# Replacements in a minibinder against a Leeuwenhoekiella lipocalin-like protein

The starting design is a 78-residue minibinder that lays its fourth strand alongside a strand of its target, a lipocalin-like domain-containing protein from Leeuwenhoekiella. The structures are computed, as is every verdict on whether a change strengthens, weakens or maintains binding; nothing is measured.

Target sequence: MYRFSFKSVNLLLGVLVLLTSCLEVKEDDRYPYTQDELMGAWETEIPLHQDEWTGITGVDLQANNQATIHLVDMSGAHEYTGSWEASGTQDLKVMEFSYDLKIEYTDPEMTRIHLGNVYVKDDQLVFSSSKLTLHKQE

Starting design: MNELLEKVKEKFNYGDKGKYVYFPEIEIAAVIPPNSENSQIIVAYYYKGEIHLVQISIYADKHFSEEEVKEILKNLTQ

Computed backbone of the complex, before any changes:
Amino acid sequence: MYRFSFKSVNLLLGVLVLLTSCLEVKEDDRYPYTQDELMGAWETEIPLHQDEWTGITGVDLQANNQATIHLVDMSGAHEYTGSWEASGTQDLKVMEFSYDLKIEYTDPEMTRIHLGNVYVKDDQLVFSSSKLTLHKQE
Amino acid sequence: MNELLEKVKEKFNYGDKGKYVYFPEIEIAAVIPPNSENSQIIVAYYYKGEIHLVQISIYADKHFSEEEVKEILKNLTQ
């Protein structure tokens, strides 16, 4: 179904209520990013305290859904290769989660999956509900 | 000591800063790393007789209850 971002008061005056299947509850305002819009190398600035961050420090989102992921954890800095997808859904059973970005990669013993609502602003890729802001690299 | 929980602690030893949990009903052990804003969870489970690890990170405004976390883990590891 095509999403209607109906902010038009005219349509709420009931003309279409007689002919529509339901009144639209508040439309979400997510922008579905394309691969071209997210593709590129993104990396975070240096963390203020080295021992206080565990997570992604950079991603290189490449053609053909290929990705390089830079990550820091308790054992140090790592680089992985994996895959990514722009805009999709993941059934979490308790909800269907609509993500803007999915990143998946494997080290020899572990699969890692990141599902994110993100937005792009001023050459920054920002992940919702986290401290993760990545800056576009040249 | 539970073998799954041992595996999680062996690879991801956050000491007292990590939130370790074991779900016996679904045979999953997990840790929430410190400084991850509780959106990240690392789990260990059995698959075809071997212990597998997966890290799942969800960056959303939704707060998940423990029961929701169990169901998510069950769905993603099946």

Binder L53, Q55, S57 and Y59 form backbone hydrogen bonds along target T111 to N117. Binder F12, L53 and Q55 rest against target M110, and binder K11 forms a salt bridge with target E109. Binder I58 and A60 meet target F97, while binder F64 and I72 touch target M95 and V94, respectively.

## Step 1: N75K

Binder N75, in helix 2, has no lasting contact with the target. N75K is predicted to be a wash. The pose shifts, but the lysine finds no steady partner either, so the starting design remains the running best.

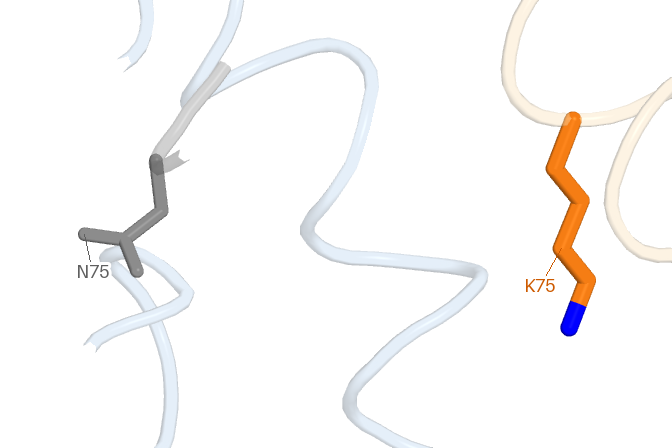
N75K, with no target residue near enough to draw; close-ups show the old side chain in gray, the new in orange and target residues in blue. Dashes in these pictures mark polar contacts in a single prediction; the discussion ignores those that don't recur across predictions.

## Step 2: I58V+D61E

Binder I58, on strand 4, leans on target F97, and loop residue D61 grazes target S128 and S129. The pair renders the modelled binder no more or less sticky and is set aside. In a shifted pose, the binder's V58, V69 and L73 meet target T20, L19 and V15, while binder Q55 stops resting on target R112. These exchanges may simply balance out.

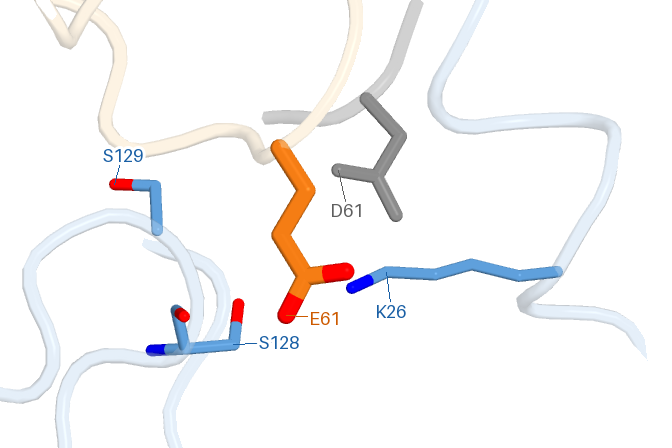
D61E with target K26, S128 and S129.

## Step 3: E37M

Binder E37, in a loop, only brushes target S129. Placed in the running best, E37M leaves predicted binding about where it was and is dropped. The methionine makes no steady contact, suggesting that this position has little to grip.

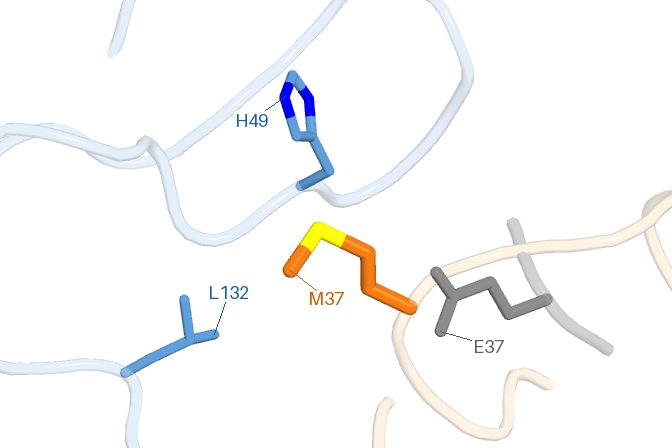
E37M with target H49 and L132.

## Step 4: Y59N

Binder Y59, on strand 4, hydrogen-bonds to target H114 and lies against target H114, G116, F127 and S130. Y59N is a probable impairment in the prediction and is discarded. The variant has no reliable pose. A small polar amide presumably cannot replace the nonpolar surface of the ring.

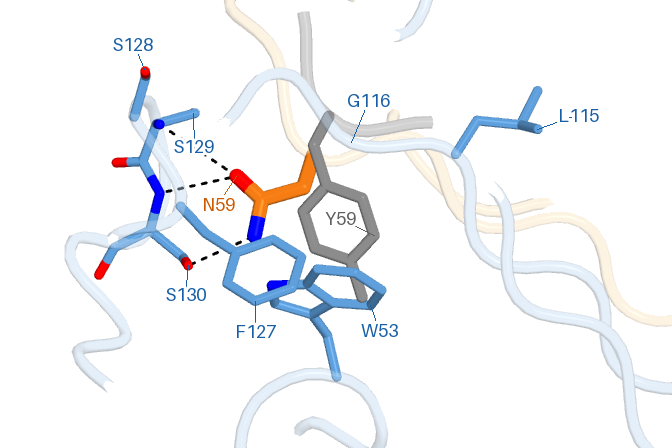
Y59N with target W53, L115, G116, F127 and S128 to S130.

## Step 5: I56K

Binder I56, midway along strand 4, lightly touches target I113. I56K is expected to make the binder much less sticky and is rejected. No dependable pose emerges. The likely cost is putting a charge in a nonpolar spot beside the paired strands.

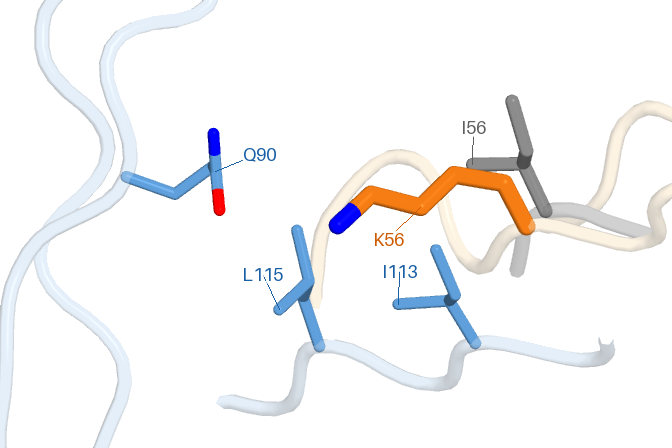
I56K with target Q90, I113 and L115.

## Step 6: Q55K

Binder Q55, on strand 4, rests on target M110 and R112 and hydrogen-bonds to the latter. Q55K leaves computed binding essentially unchanged and is not kept. The backbone pairing survives. The lysine forms a salt bridge with target E52 but sits near the like charge of target R112, and the effects plausibly cancel.

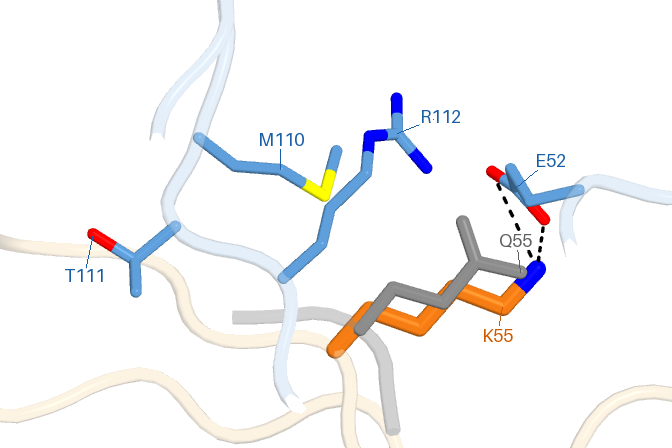
Q55K with target E52, M110, T111 and R112.

## Step 7: K7R

Binder K7, in helix 1, makes no steady target contact. The prediction for K7R is a probable wash, so the running best stands. The arginine keeps the charge and likewise stays clear of the target, though binder K11 settles against target E109.

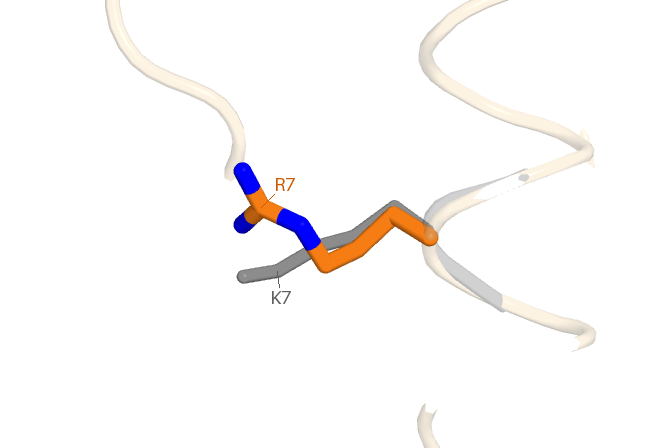
K7R, with no target residue near enough to draw.

## Step 8: I56L+E71Q

Binder I56 skims target I113, and E71, in helix 2, has no regular partner. Together the replacements leave the modelled binder about as sticky as before, and neither is retained. The leucine packs against target I113 and the glutamine against target V94. Position 56 apparently accepts another branched hydrophobic residue far more readily than lysine.

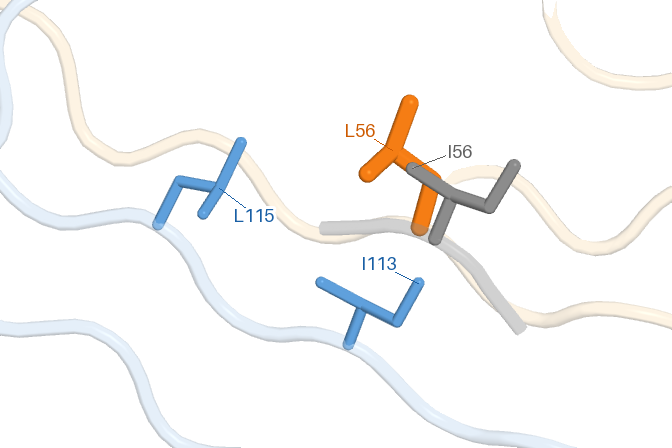
I56L with target I113 and L115.

## Step 9: Y59K

This step returns to binder Y59, whose ring covers the patch around target H114 and F127. In the running best, Y59K shifts predicted binding unfavorably and is dropped. The pose becomes uncertain. Lysine is long, but its flexible, charged side chain probably suits this patch no better than asparagine.

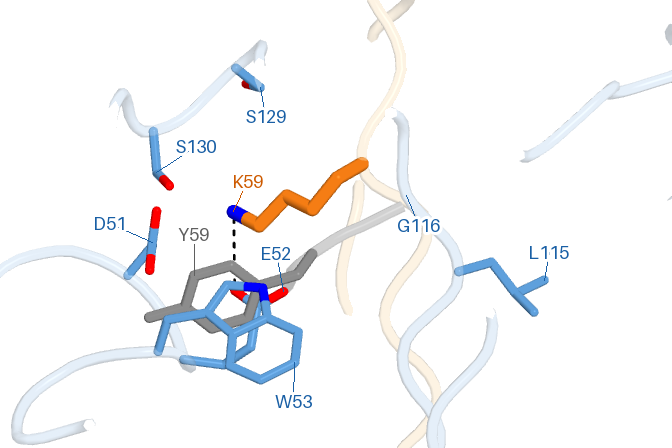
Y59K with target D51, E52, W53, L115, G116, S129 and S130.

## Step 10: K11R+Y59N

Binder K11, in helix 1, pairs with target E109, while Y59 lies against target H114 and F127. The combination is a predicted impairment and is discarded. It yields no trustworthy pose. Y59N alone behaves similarly, so the arginine offers no evident rescue, and its own effect is unresolved.

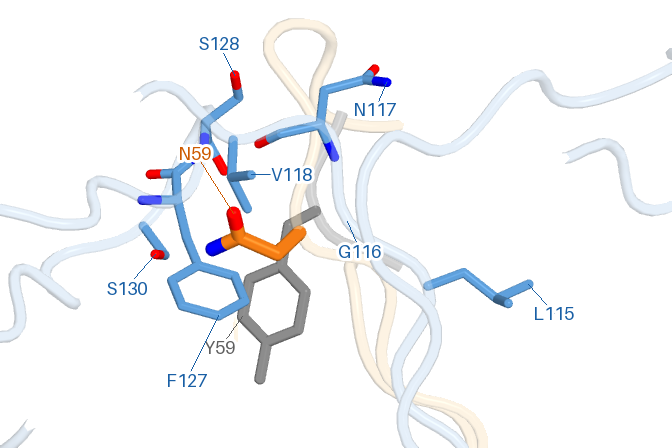
Y59N with target L115 to V118, F127, S128 and S130.

## Step 11: H63D

Binder H63 sits in the loop after strand 4, without steady target contact. H63D renders the binder stickier in the prediction and becomes the running best. The aspartate has no partner either. As the pose shifts, binder P33 and P34 engage target T54, binder N35 hydrogen-bonds to the backbone of target D51, and binder L53 loses its backbone bond to target T111. The benefit looks indirect, and the contacts do not reveal its cause.

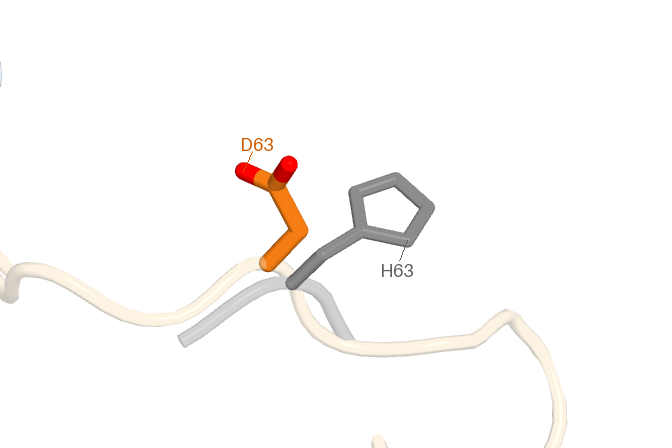
H63D, with no target residue near enough to draw.

## Step 12: S36W+Y59I

Binder S36, in a loop, grazes target T54, and Y59 now lies against target H114, G116, F127 and L132. The pair leaves computed binding roughly where it was and is not adopted. The pose is different: the tryptophan has no steady contact, while the isoleucine touches target S129 and keeps the backbone bond to target L115. Nonpolar character may matter more at position 59 than the ring itself, though the second replacement and new pose leave this uncertain.

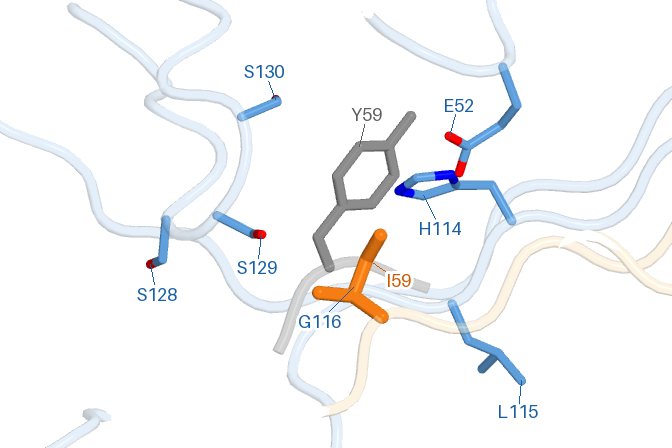
Y59I with target E52, H114 to G116 and S128 to S130.

## Step 13: V54K

Binder V54, on strand 4, rests on target T111. V54K is a probable improvement in the model and joins H63D in the running best. The lysine still lies against target T111, and binder I56 now packs against target I113. The lysine's hydrocarbon stem may preserve the old contact while a shift in pose seats the strand more closely; no new salt bridge appears.

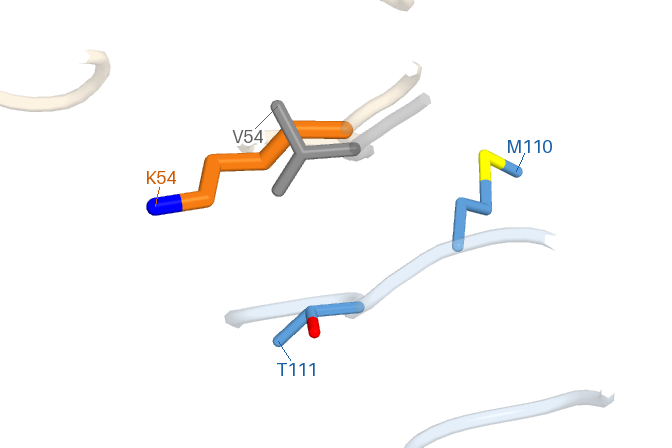
V54K with target M110 and T111.

## Step 14: V43R

Binder V43, on strand 3, has no lasting contact with the target. V43R makes the binder far less sticky in the prediction and is rejected. The arginine stays off the target too, yet binder Y14 loses target M74, and binder P33 and P34 lose target T54. A large charged residue may disturb the binder's own packing and so displace its loops.

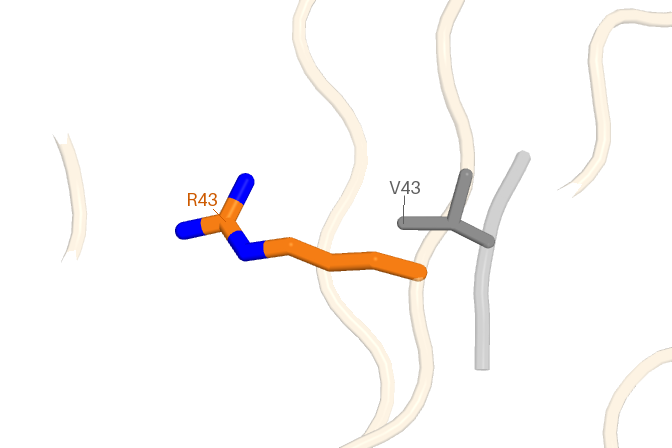
V43R, with no target residue near enough to draw.

## Step 15: F64A

Binder F64, in the loop before helix 2, leans on target M95. Placed in the running best, F64A sharply lowers predicted binding and is discarded. No reliable pose remains. Alanine probably leaves a gap where the ring met the methionine, and the loop may also lose internal support.

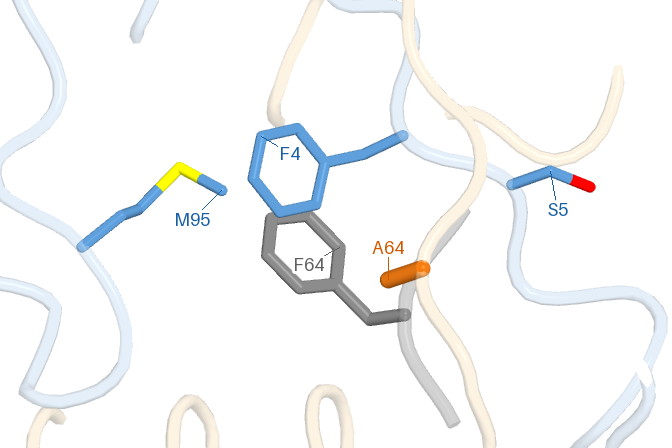
F64A with target F4, S5 and M95.

## Step 16: D61E

Binder D61, just past strand 4, brushes target S128 and S129. D61E on its own is a predicted wash and is left out. The longer acid reaches target S128, but binder P34 and N35 lose hydrogen bonds to the target, perhaps offsetting that contact.

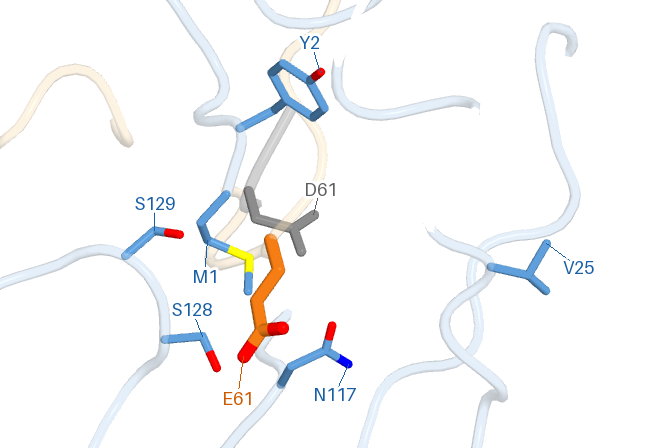
D61E with target M1, Y2, V25, N117, S128 and S129.

## Step 17: D61F

Binder D61 again starts in light contact with target S128 and S129. D61F is expected to render the binder much less sticky and is dropped. Its pose cannot be placed with confidence. Since glutamate is tolerated, this loop beside the serines seems to prefer a polar acid to a bulky nonpolar ring.

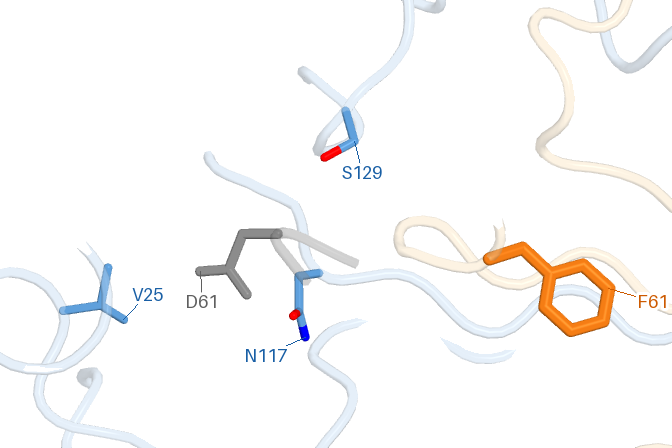
D61F with target V25, N117 and S129.

## Step 18: H52Q+N75S

Binder H52, on strand 4, has no steady target contact. Binder N75 now hydrogen-bonds to the backbone of target D91 and touches target L92 and K93. The pair shifts predicted binding favorably and is carried forward.

The glutamine finds no partner, while the serine hydrogen-bonds to target Q90. Binder K54 gains target I113, and binder E68 and E71 meet target M95 and L92, although the salt bridge from binder K11 disappears. A smaller residue at 75 may let helix 2 settle closer, but neither replacement is tested alone.

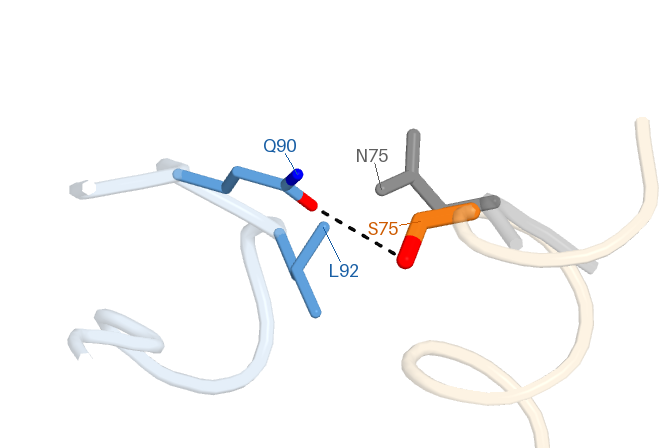
N75S with target Q90 and L92.

## The final design

The best design overall carries H52Q+V54K+H63D+N75S. Its predicted binding is far better than that of the start, and its interface is modelled with confidence.

Final sequence: MNELLEKVKEKFNYGDKGKYVYFPEIEIAAVIPPNSENSQIIVAYYYKGEIQLKQISIYADKDFSEEEVKEILKSLTQ

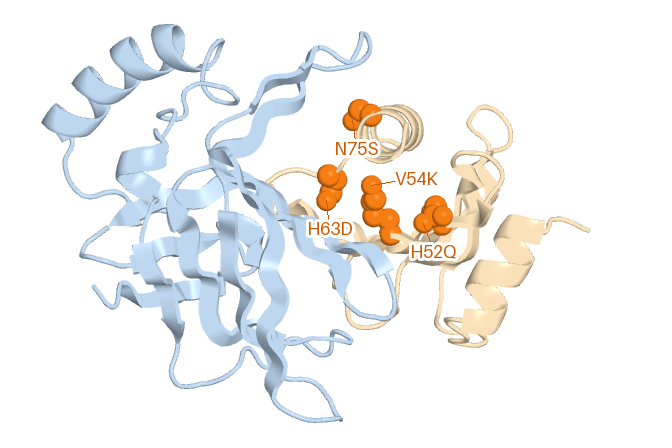
The final complex, with the target pale blue, the binder pale orange and the side chains that differ from the start as orange spheres.

## What this target wants

The predictions favor a binder strand paired with target T111 to N117 through the backbones of binder positions 55, 57 and 59. Along it, they favor lysine over valine at 54, a branched hydrophobic residue at 56, and nonpolar bulk at 59, where tyrosine covers target H114 and F127. Position 55 accepts glutamine or lysine.

Around that strand, the favored design encloses target M110 with binder F12, I42 and L53, and sets binder Y14 against target W53. It keeps the large ring of binder F64 on target M95 and lays helix 2 across target L92, V94, M95 and F97. Aspartate is preferred to histidine at binder position 63, and serine at 75 is favored in company with glutamine at 52.

In the binder, the predictions argue against lysine at 56, asparagine or lysine at 59, phenylalanine in place of the acid at 61, and alanine at 64. They also disfavor arginine at 43, where valine seems to support the interface without touching the target.